A minibinder against large ribosomal subunit protein uL14

The target is eukaryotic large ribosomal subunit protein uL14: MSKRGRGGTAGAKFRISLGLPVGAVINCADNTGAKNLYIIAVNGIKGRLNRLPAAGAGDMIVATVKKGKPELRKKVMPAVVIRQRKPYRRKDGMFLYFEDNAGVIVNNKGEMKGSAITGPVAKECADLWPRIASNASSIA

The starting design is a minibinder of 64 residues: QDAFAVFFNMTKEQFKAFLYRLRDLEGIDDDFREILRQLLQIYAEIHGDISDEELEEIFEEIMQ

Backbone model:
Amino acid sequence: MSKRGRGGTAGAKFRISLGLPVGAVINCADNTGAKNLYIIAVNGIKGRLNRLPAAGAGDMIVATVKKGKPELRKKVMPAVVIRQRKPYRRKDGMFLYFEDNAGVIVNNKGEMKGSAITGPVAKECADLWPRIASNASSIA
Amino acid sequence: QDAFAVFFNMTKEQFKAFLYRLRDLEGIDDDFREILRQLLQIYAEIHGDISDEELEEIFEEIMQ
């Protein structure tokens, strides 16, 4: 449980290559009825003022739904990225990428709106988001 | 506590610029209208110094 405890205004986490700018469309891997997520905002602290905002595995984003249930297409929702295609290096030196970009819809507390996740969840996401980890069928 | 505060900690002018960009990307339709109202509400909850009149003014400006 470290969502608020990630160093407050200061970060010391291992940085990974960020593959998902504002405007990207990713798969929705939960069972809410959303088919995709359109990223409208990312954490500006990570993007710095003079750089394009981007997100990666484990990051919370603000998204809308472009395909899915009509009621979901009218909402602005927090979501968490669970997989990214852009290759990245972990702290232990391992280099990896996923087959797709995917996210799951969450509430303000980081609890999933859905109850099931299709496909693997990146360890970066699972380590930061216990409620997502508990719904994961596999963690990579 | 509010996840949106991290994303929309910005001035009114920065928020308007974000809304215009979003409009240009999304287009104006019924879905965008509802999304716009929600974004204005989110901003007002974070920044208590914006009046309902200002919010309606921004809404009308973006929808034109």

The site combines a largely hydrophobic strand surface, including target Y38, I40, M60, V62 and P78, with loops that carry V76 and the basic K66, R73, K74 and K75. The binder lays its N-terminal loop over target M60 and V62, helix 1 beside Y38 and I40, and helix 2 along R73 to V76.

All structures and binding effects here are computed, not measured. Each mutant is compared with the parent, the best design so far.

The first mutant is F4->Y/F18->E/L25->Q/D31->N. In the parent, loop residue F4 rests on target V62, V76, M77 and P78, F18 covers target I40, L25 grazes target Y38, and D31 forms a salt bridge with target R73. What these mutations do to predicted binding is weaken it, so the parent stays. Y4 keeps only V62 and P78, Q25 meets Y38, N31 loses the salt bridge, and E18 merely brushes target V22 and I40. Lost hydrophobic cover and lost charge pairing may both contribute.

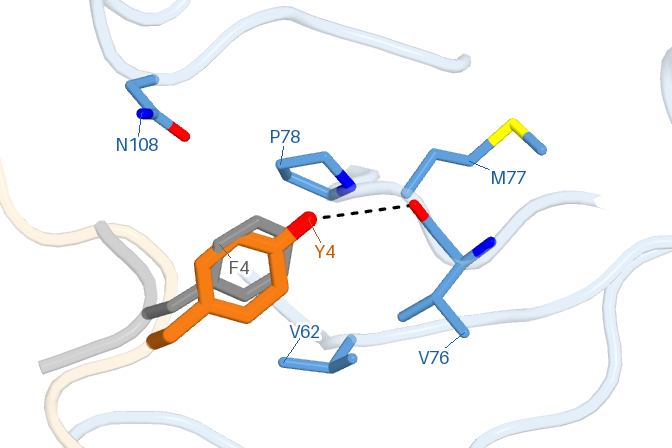
F4->Y beside target V62, V76, M77 and P78, with the old side chain gray, the new one orange and target residues blue. Throughout, dashed lines are the polar contacts of just the one model drawn; the text follows the consensus of the predictions, so the two can differ.

In F7->Y/E26->D/D31->P/I35->R, the original F7 spans target A41 to N43 and M60 to V62, E26 and D31 pair with target K66 and R73, and I35 sits against target T64 and V76. Set against the parent, the mutant is predicted to bind far more weakly and is dropped. It cannot be placed reliably on the target. Proline in helix 2 and arginine at a hydrophobic contact are plausible causes.

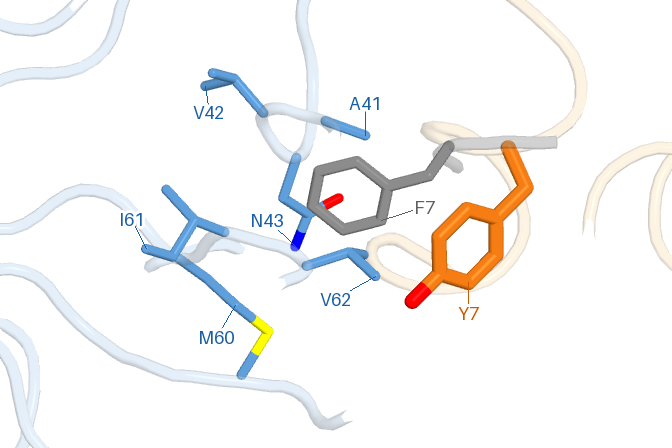
F7->Y with target A41 to N43 and M60 to V62.

A3->P replaces a loop alanine that touches target M60 and N108. With this mutation, computed binding suffers, and the parent stands. Proline keeps both neighbors and adds target P78, so the contacts do not explain the loss.

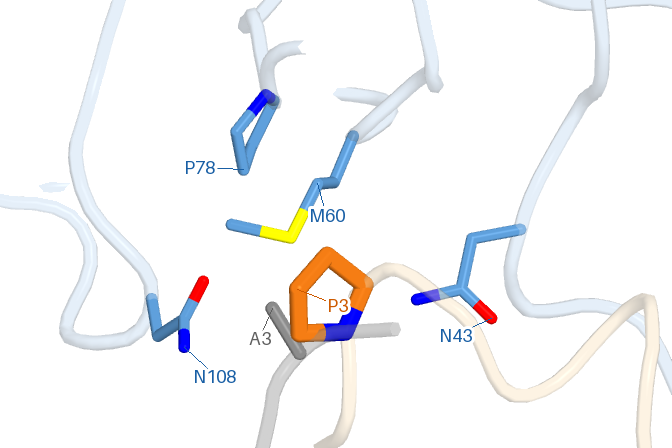
A3->P with target M60, P78 and N108.

F18->Y adds a hydroxyl to the helix 1 ring lying against target I40. The mutation is predicted to be affinity-enhancing, and this mutant becomes the parent. Y18 preserves the packing and gains a hydrogen bond to the I40 backbone. Tyrosine probably suits this spot because it serves both the nonpolar side chain and the polar main chain of one target residue.

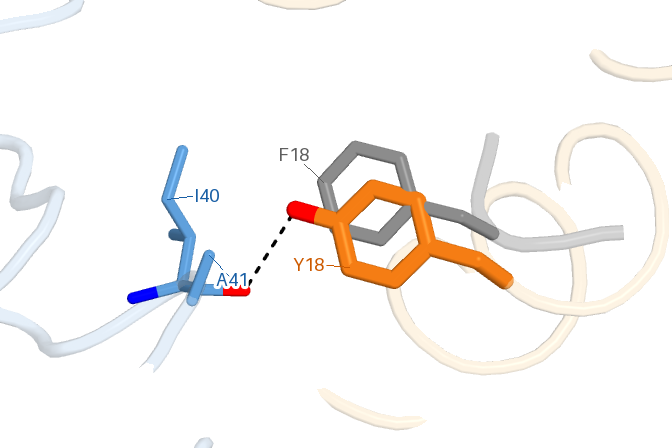
F18->Y with target I40 and A41.

F4->Y, now alone, alters a ring that contacts target V62, V76 and P78. After the mutation, the binder is expected to hold the target about as tightly as the parent does, and F4 is retained. Y4 exchanges V76 for target N108, apparently an even trade, and its hydroxyl finds no hydrogen bond to the target.

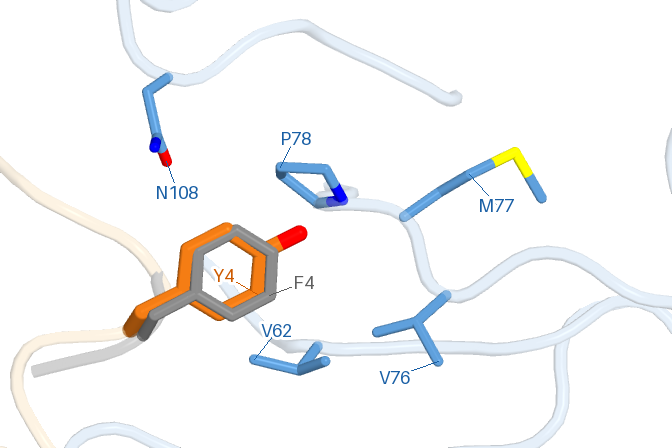
F4->Y with target V62, V76, P78 and N108.

Q38->M changes a helix 2 glutamine that lies against target K75 and V76 and hydrogen bonds to the backbone of K74 and V76. The model suggests that this leaves affinity far lower than before, so Q38 stays. Methionine touches K74, K75 and V76 but makes no hydrogen bonds to them. The amide is therefore the likely asset, since a side chain of similar length cannot make up for it by packing.

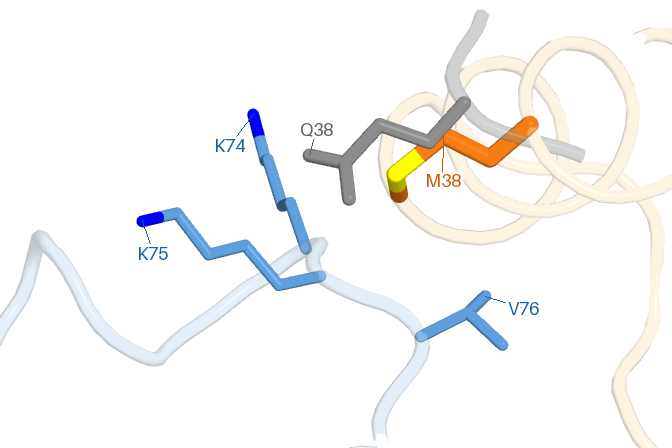
Q38->M with target K74, K75 and V76.

F7->L/E26->D/E34->L/Q38->H alters the same glutamine along with F7, now against target A41, E26, against target Y38 and K66, and E34, against target K74. The predicted effect is to weaken binding greatly, and none is kept. L7 meets target N43 and V62, D26 preserves the K66 salt bridge, and L34 stays on K74. H38 bonds to the backbone of V76 but not K74, which may account for part of the loss.

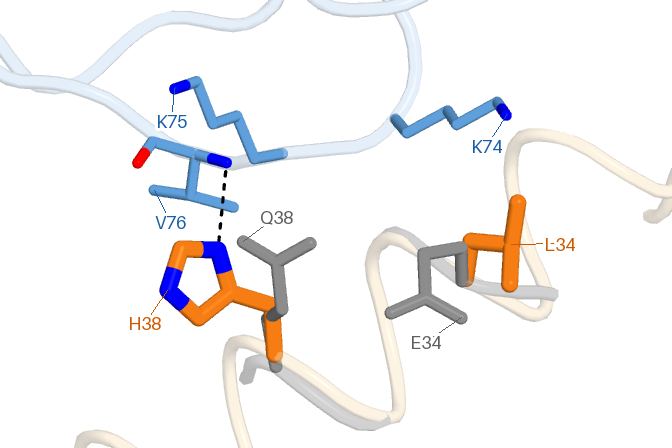
Q38->H and E34->L with target K74, K75 and V76.

Next is V6->I/L25->P/D31->E/Q38->L. The parent's V6 skims target A41 to N43, L25 touches target V22, D31 pairs with target R73, and Q38 holds the target backbone. Versus the parent, the mutant binds much more weakly in the model and is discarded. It adopts a different pose, with I6 on target I45 and P53 and E31 still paired with R73. P25 loses contact and L38 only grazes target V76, so a disturbed helix 1 and the missing amide are both suspects.

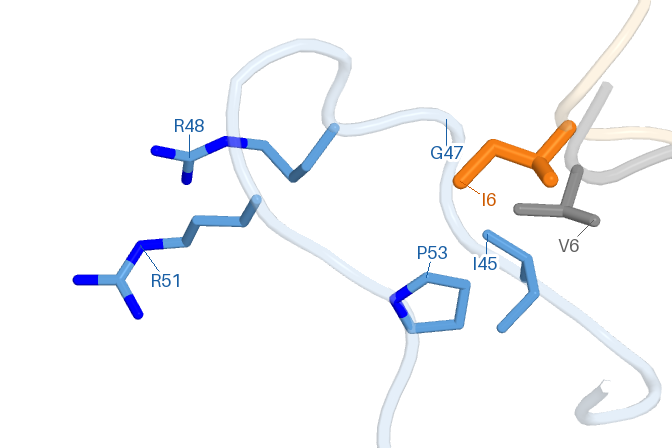
V6->I with target I45 and P53, the old binder laid onto the new pose.

In Q1->E/A3->P/A44->G/G48->P, the old Q1 lies on target W129 and A3 on target M60 and P78, while A44 and G48 make no lasting contact. Here predicted binding suffers, and the parent is unchanged. E1 leaves W129 for faint contact with target S2, K3 and N108, and P3 adds N108. Positions 44 and 48 remain off the interface, though glycine in a helix and proline in a loop could unsettle the fold.

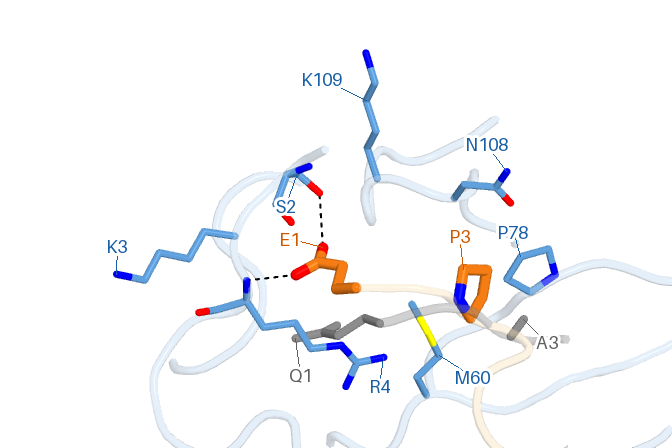
A3->P and Q1->E with target S2, K3, M60, P78 and N108.

Q1->I/L25->Y/E34->A/I42->V replaces residues that touch target W129, V22, K74 and V76, respectively. The combination is computed to be strongly affinity-lowering and is set aside. No dependable bound structure emerges, so the loss cannot be traced to a particular contact.

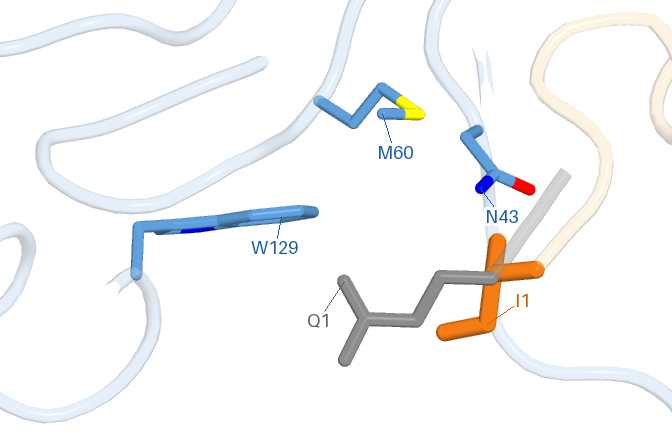
Q1->I with target N43, M60 and W129.

L22->P changes a helix 1 leucine that rests against target I40. After this mutation, the modelled binder holds on far more loosely than the parent, which keeps its leucine. P22 gives up I40 and only brushes target Y38. Proline has less reach and lacks the backbone NH that a helix uses, so packing and helix geometry probably both suffer.

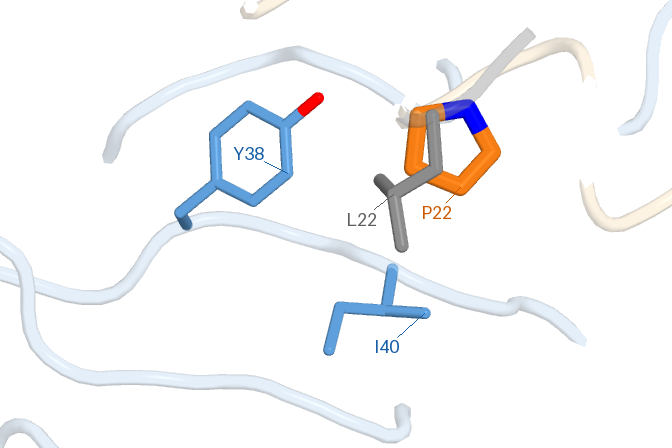
L22->P with target Y38 and I40.

In A3->H/A5->N/E34->W/Q38->R, A3 starts on target M60 and P78, A5 at the edge of target N43, E34 on target K74, and Q38 bonded to the K74 and V76 backbone. The model puts affinity far lower than before, and the mutant is dropped. In a shifted pose, the binder's loop gains hydrogen bonds to target N43 and N108, and W34 spreads over target T64, K74 and K75. However, R38 loses the backbone bonds and binder L39 leaves V76. The new contacts seem not to repay what helix 2 gives up.

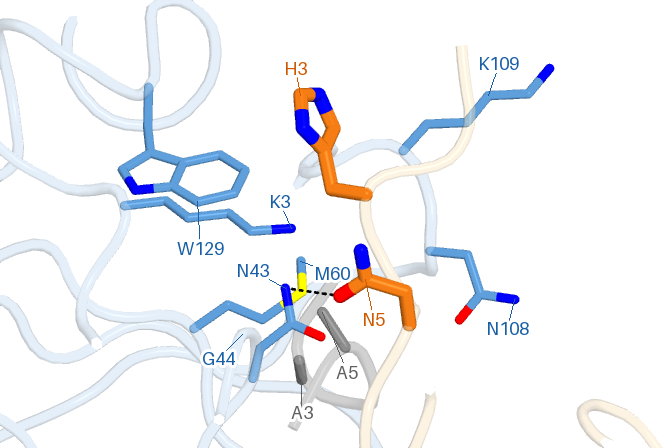
A3->H and A5->N with target N43, M60, N108 and W129, the old binder laid onto the new pose.

I42->Y replaces a helix 2 isoleucine in contact with target V76. What this does to computed binding is weaken it sharply, and I42 remains. Tyrosine still touches V76, so the contacts offer no explanation. The larger, more polar ring may fit poorly in this space.

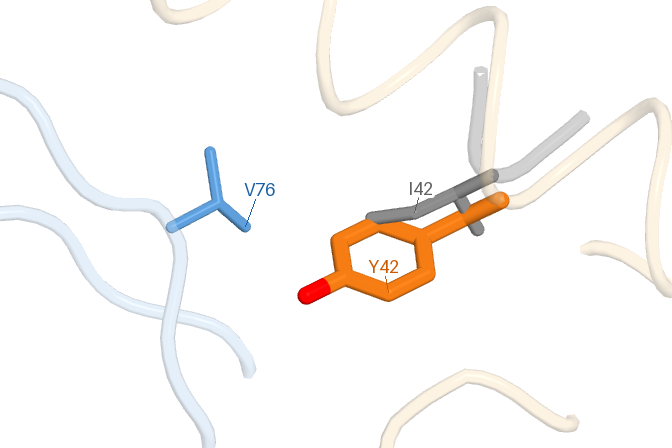
I42->Y with target V76.

In A3->P/E26->M/D31->E/I35->V, the parent's A3 touches target M60 and P78, E26 lies on target Y38 and pairs with K66, D31 pairs with target R73, and I35 covers target T64 and V76. Against the parent, the mutant is predicted to bind more tightly, and all four mutations are carried forward. P3 adds target N108, M26 keeps Y38, V35 keeps V76, and the backbone of binder V6 gains a hydrogen bond to target N43. E31 takes over the K66 salt bridge and also touches target K74. The longer acid may free position 26 for nonpolar packing, but no single mutation can be credited, and A3->P alone was unfavorable in the starting design.

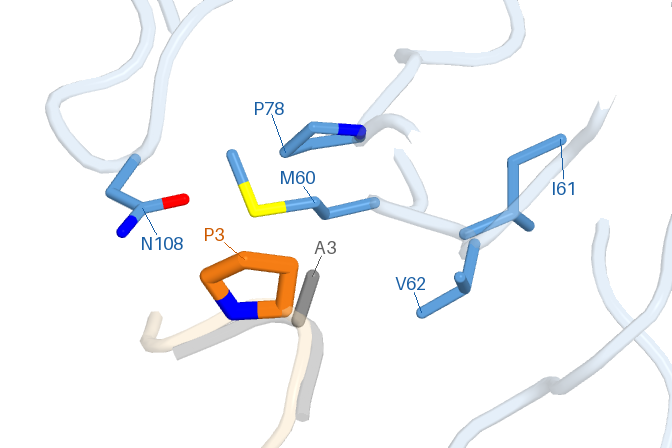
A3->P with target M60, P78 and N108.

E31->K reverses the charge of the helix 2 residue that now contacts target K66 and K74. With this change, predicted binding suffers badly, so E31 is kept. K31 makes no stable contact, the pose shifts, and binder E34 and L39 part from target K74 and V76. The likely reason is that repulsion between lysines replaces a salt bridge.

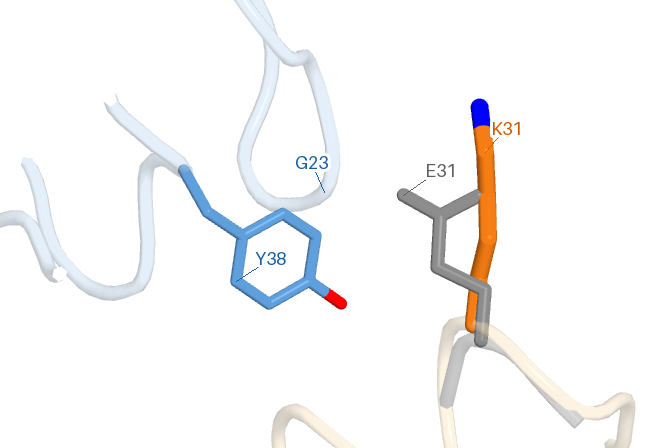
E31->K with target G23 and Y38, the old binder laid onto the new pose.

In Q1->N/L25->Y/D30->A/L39->M, Q1 begins on target W129, L25 on target V22, D30 just within reach of target K74, and L39 across target I40 and V76. The set is predicted to be strongly affinity-lowering and is not adopted. Y25 adds target G23 and a backbone hydrogen bond to target Y38, but N1 and A30 are out of contact and M39 keeps only I40. Losing W129 and V76 may outweigh the gains.

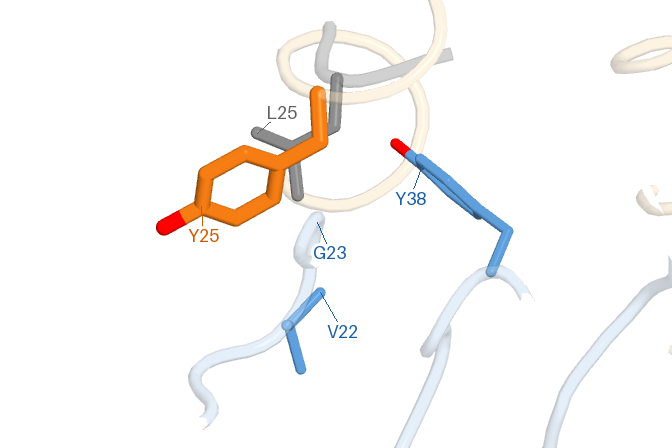
L25->Y with target V22, G23 and Y38.

N9->R changes a loop residue with no persistent target contact. The model suggests that affinity stays about where it was, and the parent is retained. R9 finds no partner either, which probably explains the tolerance, although binder V6 loses its hold on target V42 and N43.

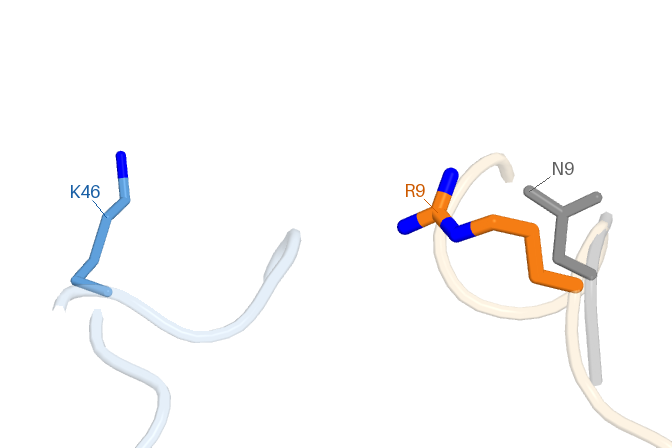
N9->R with target K46.

The best design carries A3->P/F18->Y/E26->M/D31->E/I35->V. Its interface is modelled with confidence, and it is predicted to bind far better than the start.

Its sequence is: QDPFAVFFNMTKEQFKAYLYRLRDLMGIDDEFREVLRQLLQIYAEIHGDISDEELEEIFEEIMQ

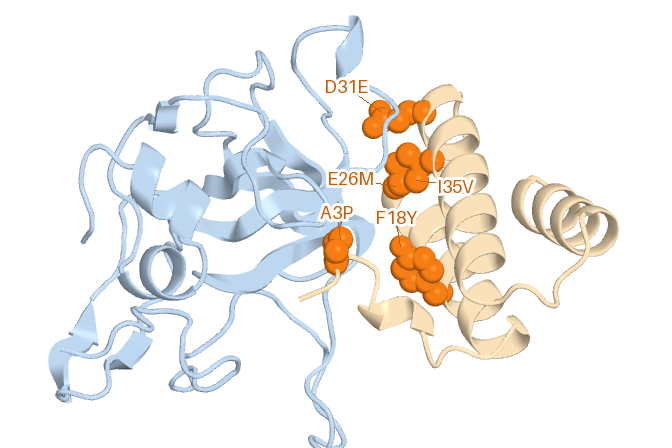
The final complex, with the target pale blue, the binder pale orange and the side chains that differ from the start as orange spheres.

The predictions favor a binder that combines hydrophobic packing with hydrogen bonds to the target's exposed backbone. Single mutations give the clearest support to tyrosine at binder position 18 for the backbone of target I40, glutamine at 38 for the backbone of target K74 and V76, and an acid rather than a base at 31, near target K66.

Around these polar anchors, the favored design keeps aliphatic side chains at binder positions 22, 35, 39 and 42, in the region of target I40 and V76, with L25 on target V22 and M26 on target Y38. In the binder's loop, either phenylalanine or tyrosine at 4 covers target V62, position 9 tolerates arginine, and proline at 3 appears in an improvement only alongside other mutations. The predictions argue against proline in the helices, tyrosine at 42, lysine at 31, and giving up the hydrogen bonds of Q38 for extra contact elsewhere.